Substitutions in a minibinder designed against a Drosophila RPAP2 homolog

The starting design was a 64-residue minibinder with two helices, modelled against the putative RNA polymerase II subunit B1 CTD phosphatase RPAP2 homolog from the melanogaster group. All structures and effects on binding described here were computed rather than measured.

Target sequence: MTTEKGEQLRQQLIAAVVKKRAAIARAHEIVVRLLEPGIPEPEFLSLLCEIGPPNYSDIVDEREINKLCGYPLCSTVLENVPKQKYSISASKNKVYDITERKKFCSGYCFKASEYIKSQVPTSPLWLRDRETRPSFQLLPRNT

Starting design: MANISPATFRRHRRYIRRYLRRQARDVRRDLRRLPAQVRLLNRYVAAGASAATLNRLVEAFERQ

Modelled complex:
Amino acid sequence: MTTEKGEQLRQQLIAAVVKKRAAIARAHEIVVRLLEPGIPEPEFLSLLCEIGPPNYSDIVDEREINKLCGYPLCSTVLENVPKQKYSISASKNKVYDITERKKFCSGYCFKASEYIKSQVPTSPLWLRDRETRPSFQLLPRNT
Amino acid sequence: MANISPATFRRHRRYIRRYLRRQARDVRRDLRRLPAQVRLLNRYVAAGASAATLNRLVEAFERQ
């Protein structure tokens, strides 16, 4: 009995490791999918529950490296991307940290990206099948 | 999204290699932890721990 219970618990822990590794691998596949331009909105929204904030940051960063706007729903090519982290305005006597803003083609895409990133769940990827899925909202555009 | 096309793989080779290396490292770490976790669970079983106690311990290991 003790040996049989011990083997059952061992098998349960092995299965948990496999589940964890599969969920993390899936999240990285989603990152790769979202590095490509032209994802439809329904597909984008359907994938967000399978990634975490570090995965989302990877999407934005890798898109910038490929000169694509960091917002996954945007297909605009980035031009003249600043290499510096800070921008200095002598007329306003201020220093601006542009590390994140420079990854986006526009103020809207920057705000929209931050808005959806804040809704990405922070719980472990492999435990989310037990959680209620959030209803993700996109930032409205001005019309 | 099961399979990454050859063209997509080539475009994002740096990212894909990075996460595969990280995944291999993390799998080794998870496997190294497992014997100690099993030994602890077996001690709890031998001590007559309740199902609720064992479940809480397993859940704690799963969160790692």
């Amino acid at each position: 009995m003790t040996t049989e219970k011990g083997e059952q618990l061992r098998q349960q822990l092995i299965a948990a490791v496999v589940k964890k590794r599969a969920a993390i691998a899936r999240a990285h596949e989603i990152v790769v999918r979202l590095l490509e331009p032209g994802i439809p909105e329904p597909e984008f929204l359907s994938l967000l529950c399978e990634i975490g904030p570090p995965n989302y940051s990877d999407i934005v960063d890798e898109r910038e490296i490929n000169k694509l706007c960091g917002y996954p729903l945007c297909s605009t090519v980035l031009e003249n991307v600043p290499k510096q982290k800070y921008s200095i305005s002598a007329s306003k006597n201020k220093v601006y940290d542009i590390t994140e803003r420079k990854k986006f083609c526009s103020g809207y895409c920057f705000k929209a990206s931050e808005y959806i990133k804040s809704q990405v769940p922070t719980s472990p990827l492999w435990l989310r099948d037990r959680e209620t899925r959030p209803s993700f909202q996109l930032l409205p555009r001005n019309t | 999204m099961a399979n990454i096309s050859p063209a997509t793989f080539r475009r994002h080779r740096r990212y894909i290699r990075r996460y595969l290396r990280r995944q291999a490292r993390d799998v080794r770490r998870d496997l190294r932890r497992l014997p100690a976790q099993v030994r602890l669970l077996n001690r709890y079983v031998a001590a007559g721990a309740s199902a609720a106690t064992l479940n809480r311990l397993v859940e704690a290991f799963e969160r790692q």

The binder's long first helix lay along the helical surface of the target. Near its beginning, binder R11, R14 and R18 paired with target E36 and E62, while binder Y15 and Y19 rested against target H28. Further along, binder D26 and D30 met a basic patch formed by target K20 and R21, and binder L34 and L41 covered target L13. From the second helix, binder E62 reached target A16, W126 and R130. Each mutant was compared with its parent, the best design up to that point.

Mutant 1 combined I to S at position 4, R to Q at 11, Q to E at 23 and E to D at 62, and was predicted to compromise binding. Binder E23 gained a salt bridge with target R21, but S4 and Q11 only grazed target V32 and E36, their former partners. The shorter D62 kept a backbone hydrogen bond to target W126 while losing A16 and R130. These losses plausibly outweighed the new charge pair.

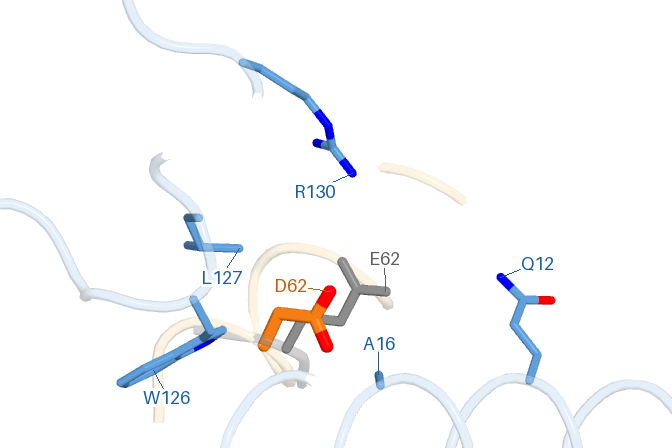
E to D at position 62 near target A16, W126 and R130, with the old side chain gray, the new one orange and target residues blue. In every panel, a dashed line is a polar contact in that particular model; the text follows the consensus of the predictions, so the two can differ.

Mutant 2, with T to H at position 8, R to Q at 33, L to M at 34 and Q to W at 64, looked like a large step backward in predicted binding. Binder H8 and W64 kept the earlier contacts, and Q33 removed a positive charge from beside target K20. Binder M34 moved off target L13 toward I14 and V17. Uncovering that leucine may have been costly, but the contacts did not clearly explain so large a drop.

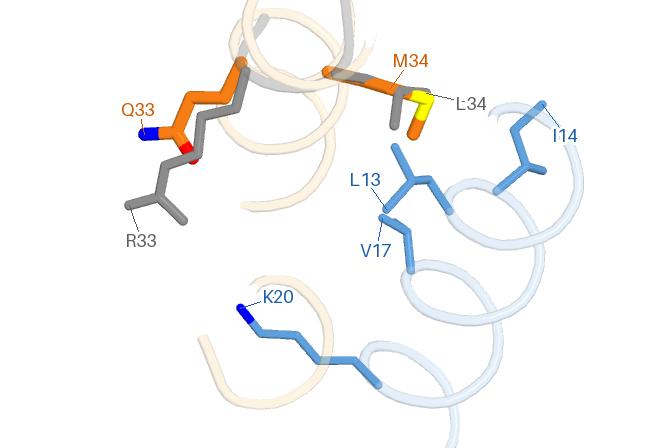
L to M at position 34 and R to Q at 33, with target L13, I14, V17 and K20.

In mutant 3, Y to F at position 15 and E to N at 62 were together expected to be neutral. Without the hydroxyl, binder F15 lost the hydrogen bond to target H28 but still lay against it and V31. Binder N62 retained only the backbone bond to target W126. Binder H12 gained hydrogen bonds to target E62 and N66 as R14 and R18 lost their salt bridges. Neither the hydroxyl nor the pairing with target R130 seemed indispensable.

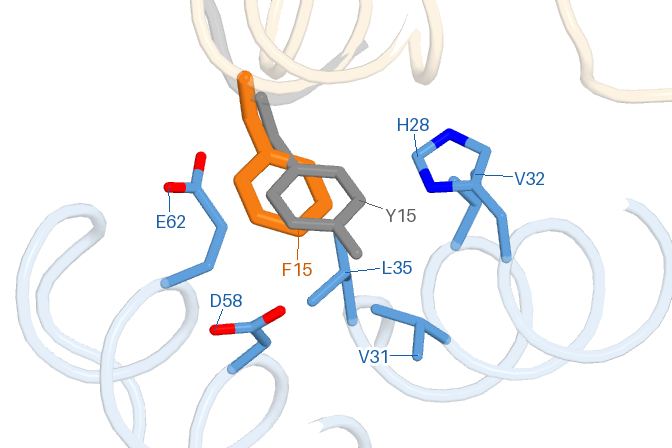
Y to F at position 15, with target H28, V31, V32, L35, D58 and E62.

Mutant 4 carried R to F at position 11, Y to V at 19, F to L at 61 and E to Q at 62, and appeared to weaken modelled binding. Binder V19 still touched target H28, and Q62 shifted toward target V17 and K20. However, F11 could not form a salt bridge with target E36, and the smaller L61 no longer reached target L13. Either loss could have contributed.

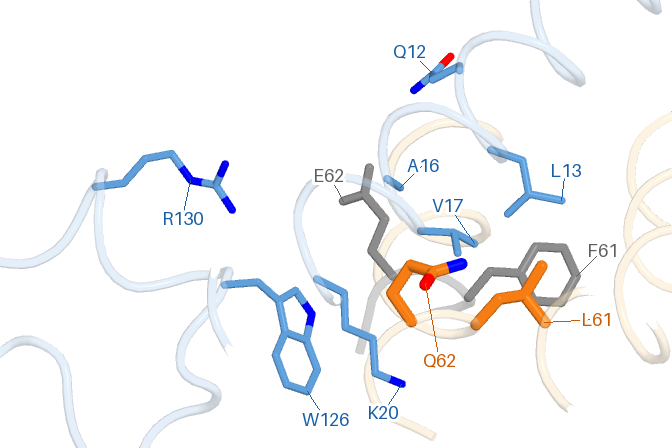
E to Q at position 62 and F to L at 61, with target L13, A16, V17, K20, W126 and R130.

Mutant 5 introduced Q to V at position 23, L to Y at 41, N to H at 42 and E to W at 62, a large setback for predicted binding. Binder H42 gained contact with target G6, and W62 lay against target A16, W126 and L127. Against this, V23 gave up the hydrogen bonds to target R21, and Y41 kept target L9 but left L13. The added bulk apparently did not make up for what was lost.

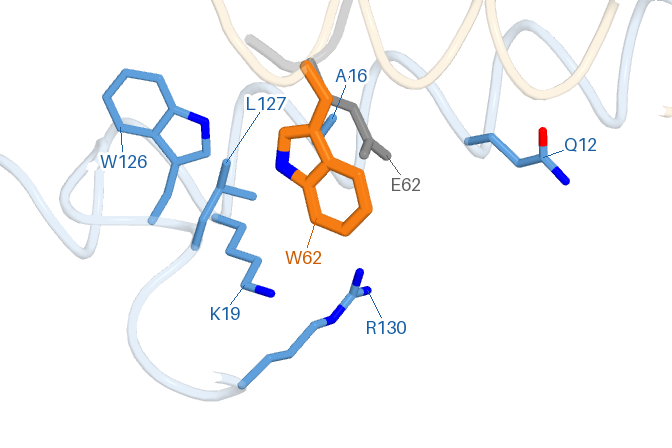
E to W at position 62, with target A16, W126, L127 and R130.

In mutant 6, Q to W at position 23 and Q to F at 37 were likely neutral for computed binding. Binder W23 exchanged hydrogen bonds with target R21 for packing against R21, I24 and A25, while F37 settled on target L13, which the glutamine had only brushed. Binder D26 lost its salt bridge with R21. New nonpolar contact may have roughly balanced the lost polar bonds.

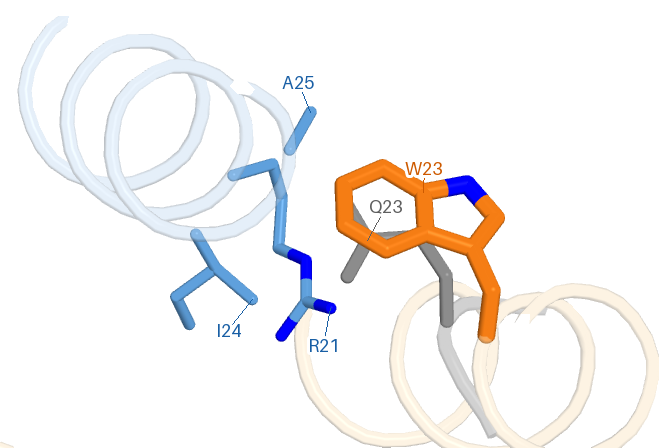
Q to W at position 23, with target R21, I24 and A25.

Mutant 7 combined T to Q at position 8, R to Y at 11, R to G at 29 and E to Y at 62, and was predicted to compromise binding severely. Binder Q8 added a hydrogen bond to target E36, but Y11 lost the salt bridge there. Binder Y62 sat much as the tryptophan had, without the pairing to target R130. Binder G29 removed a repulsion from target K20 and R21, although glycine also tends to destabilize a helix.

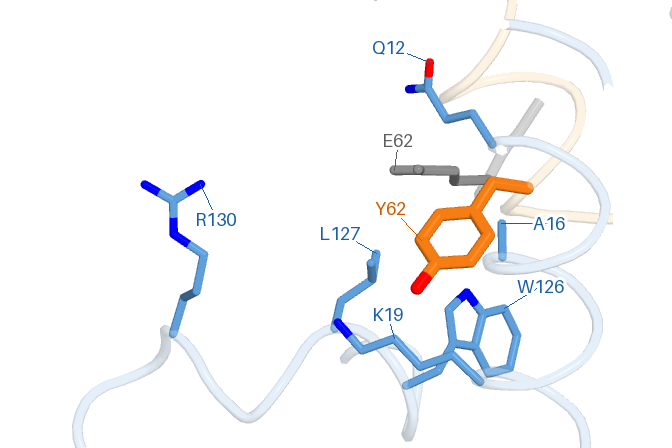
E to Y at position 62, with target A16, W126, L127 and R130.

Mutant 8, with Q to T at position 37 and V to I at 38, looked like an improvement in predicted binding and became the parent. Binder T37 made steady contact with target L13, and the slightly larger I38 stayed against target R10. Nearby, binder L34 gained contact with target I14, while R18 paired with target D58 and D26 lost its salt bridge with target R21. A closer fit around target L13 was a plausible cause, though neither substitution was tested alone.

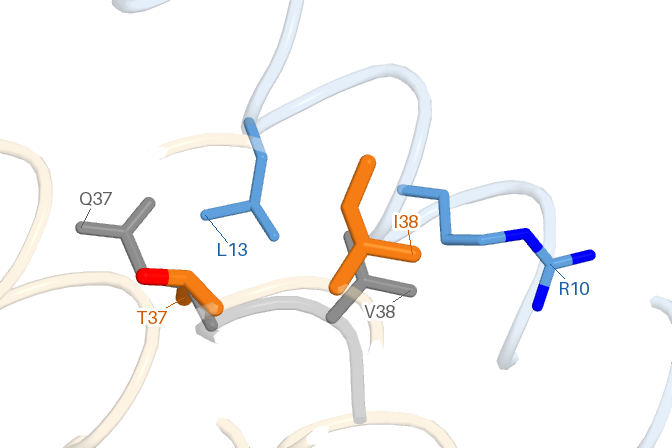
V to I at position 38 and Q to T at 37, with target R10 and L13.

In mutant 9, Y to I at position 15, Y to F at 19, Q to N at 23 and D to E at 26 were expected to benefit binding, and all four were carried into the new parent. Binder I15 touched only target E62, while F19 covered target H28 and also V31, previously a partner of Y15. Binder N23 kept a hydrogen bond to target R21, and the longer E26 restored the salt bridge to it. Binder M1 also gained a backbone bond to target E29. The extra reach of glutamate and the repacking around position 19 may both have helped.

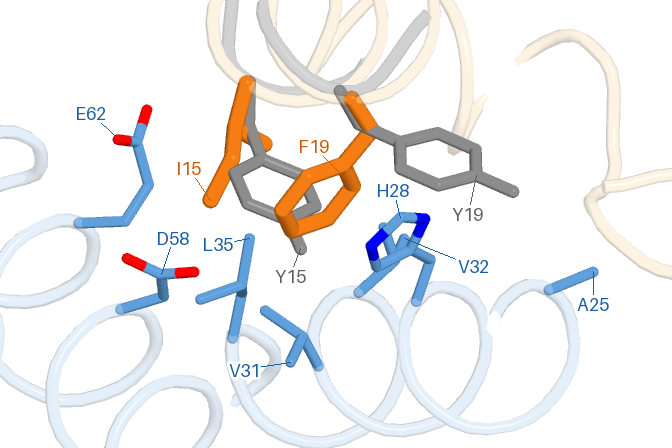
Y to I at position 15 and Y to F at 19, with target H28, V31, V32 and E62.

Mutant 10 carried I to Q at position 38 and V to S at 58, and appeared to reduce modelled binding sharply. Binder Q38 still touched target R10, but S58 abandoned most of the valine's packing against target L9, Q12 and L13. Binder L54 also lost target L9. Polar side chains probably suited this largely hydrophobic patch poorly.

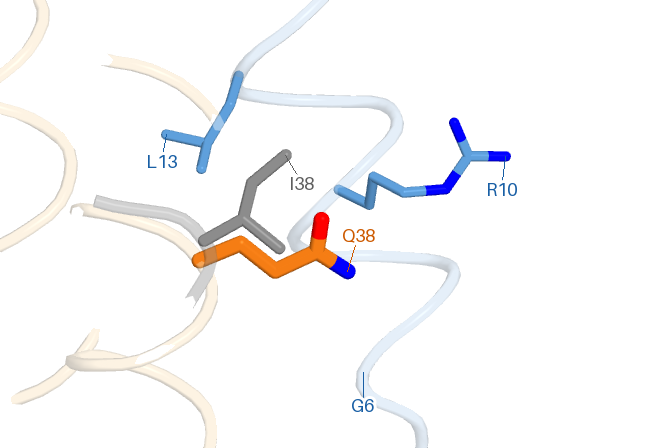
I to Q at position 38, with target G6, R10 and L13.

Mutant 11 introduced A to R at position 2, I to K at 15, E to W at 26 and L to T at 41, a large step backward in the prediction. It could not be placed reliably on the target, so its contacts were unknown. In the parent, binder A2 had grazed target E29, I15 had touched target E62, E26 had paired with target R21, and L41 had covered target L9 and R10. Several supports were thus altered at once.

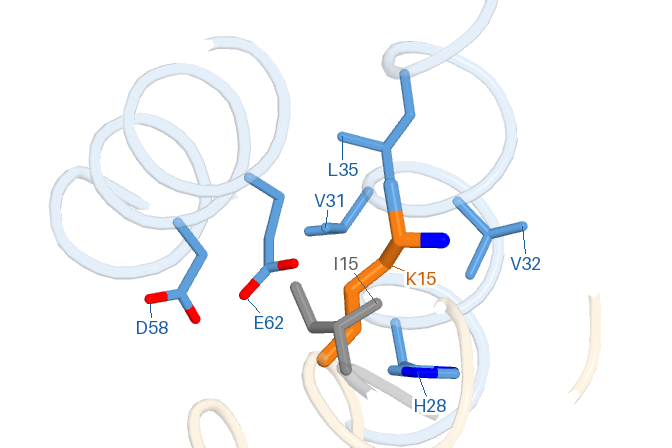
I to K at position 15, with target H28, V31, V32, L35, D58 and E62.

In mutant 12, I to R at position 15 and A to D at 51 were likely to be strongly detrimental to computed binding. Binder R15 formed salt bridges with target D61 and E62, while D51 stayed at the margin near target K5. The binder shifted, however, and its M1 and N3 lost their contacts with target H28 and E29. The new charge pairs may have come at the expense of the overall fit.

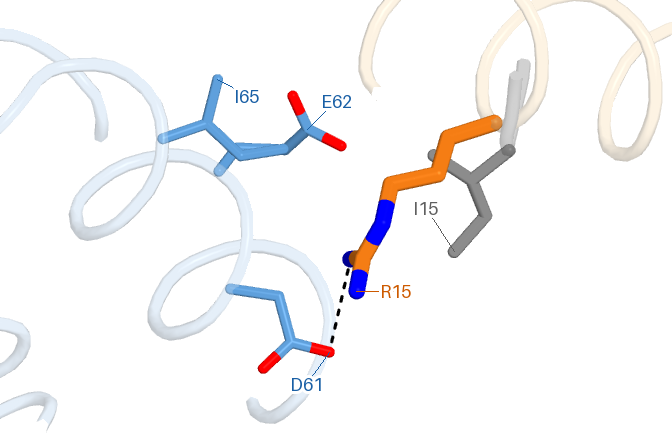
I to R at position 15, with target D61, E62 and I65 and the old binder laid onto the new pose.

Mutant 13 combined T to V at position 37 with A to K at 51 and was predicted to compromise binding. Binder V37 touched target L13 as the threonine had, and K51 found no stable partner. Binder L34 lost target I14 and V17, and R29 moved near the like-charged target K20. These indirect changes may have mattered more than the substituted contacts themselves.

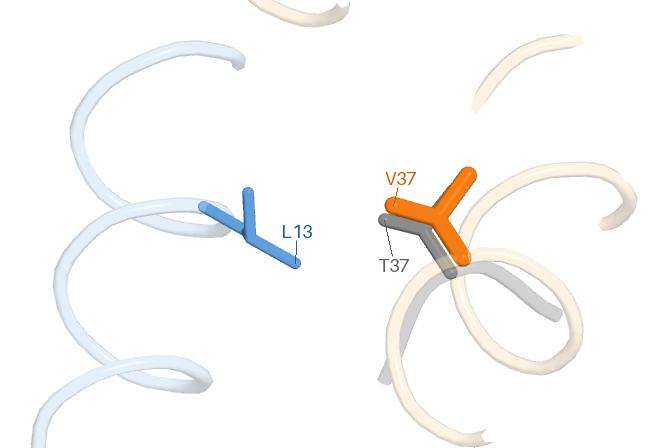
T to V at position 37, with target L13.

Mutant 14, with V to Q at position 27 and A to D at 51, looked about level with the parent in predicted binding. Binder Q27 loosened the contact with target R21, and D51 again only skimmed target K5. Both substitutions seemed tolerable, which pointed to the arginine as the likelier problem in mutant 12.

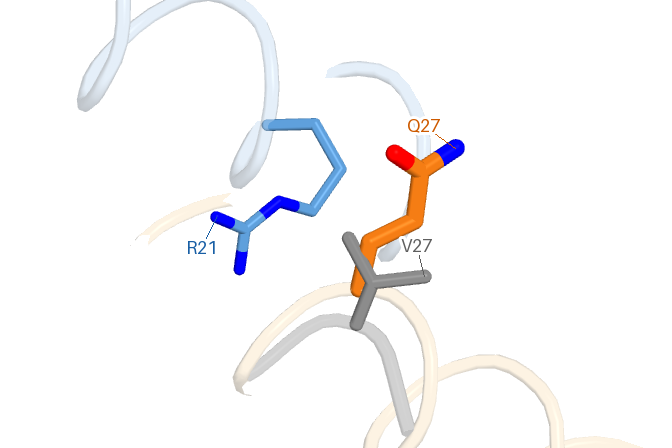
V to Q at position 27, with target R21.

In mutant 15, R to Y at position 11, R to N at 14, V to A at 27 and A to E at 49 were expected to be highly detrimental, and no dependable binding arrangement emerged. In the parent, binder R11 and R14 had paired with target E36 and E62, V27 had touched target R21, and A49 had had no steady partner. Removing both arginines from the acidic patch was a plausible cause, but was not isolated.

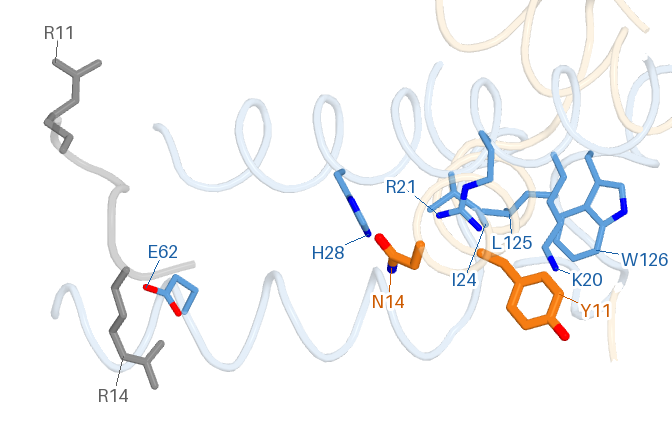
R to N at position 14 and R to Y at 11, laid onto the parent's pose, with target residues including H28 and E62.

Mutant 16 carried R to L at position 17 and A to E at 24, and appeared neutral for modelled binding. Neither binder position held a steady contact with the target before or after, which probably explained why even changes of charge were tolerated.

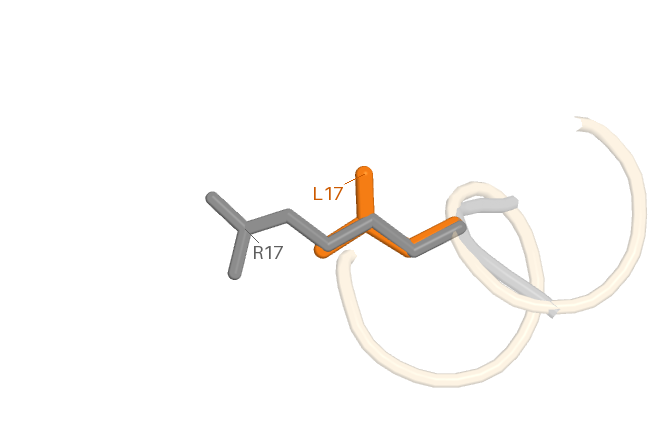
R to L at position 17, with no target residue close enough to be drawn.

Mutant 17, with I to R at position 15 and A to S at 51, was a large step backward in predicted binding. Binder R15 lay against target E62 without a salt bridge, and S51 barely reached target K5. As in mutant 12, binder M1 and N3 lost target H28 and E29. The recurrence with a different residue at 51 suggested that arginine at 15 was responsible, despite the acidic neighbors.

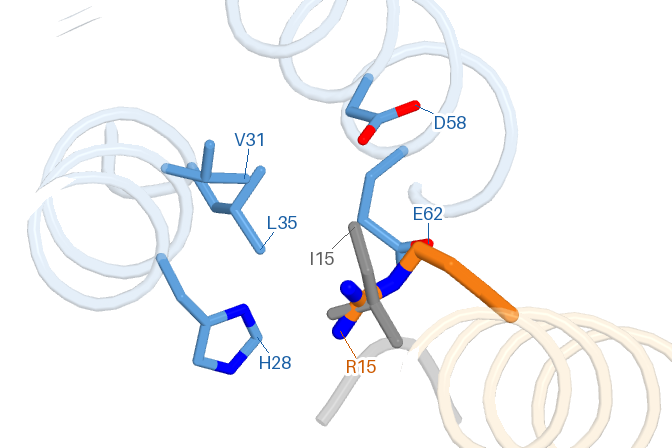
I to R at position 15, with target H28, V31, L35, D58 and E62.

The best design overall was mutant 9, which carried I15, F19, N23, E26, T37 and I38. It had a confidently modelled interface and was predicted to bind far better than the starting design.

Final design: MANISPATFRRHRRIIRRFLRRNAREVRRDLRRLPATIRLLNRYVAAGASAATLNRLVEAFERQ

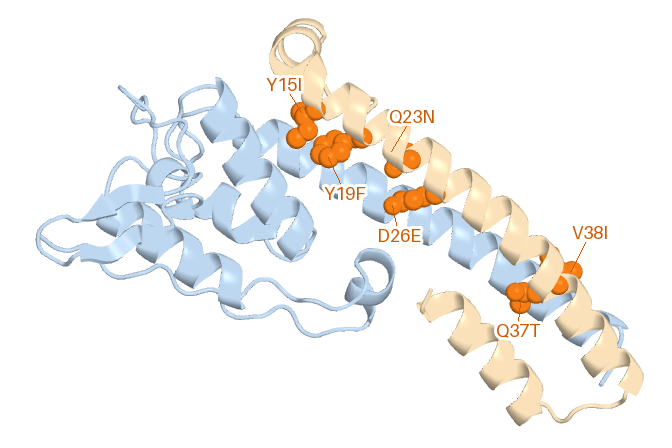
The final complex, with the target pale blue, the binder pale orange and side chains that differ from the start as orange spheres.

Taken together, the predictions favored hydrophobic cover of the target's L9 to V17 stretch by binder L34, I38, L41, L54, V58 and F61, with threonine at 37 beside target L13. They also favored complementary charges: binder R11, R14, R18 and R22 facing target E36, E62 and D58, and binder E26 and D30, supported by N23, facing target K20 and R21. Uncharged, hydrophobic side chains suited binder positions 15 and 19, near target H28 and V31, and the binder's N terminus rested on target H28 and E29. Binder positions 17, 24 and 27 appeared tolerant. Although most substitutions were tested only in combination, the predictions argued against a long basic residue at binder position 15, replacement of R11, polar residues at 38, 41 or 58, and large aromatics at 62.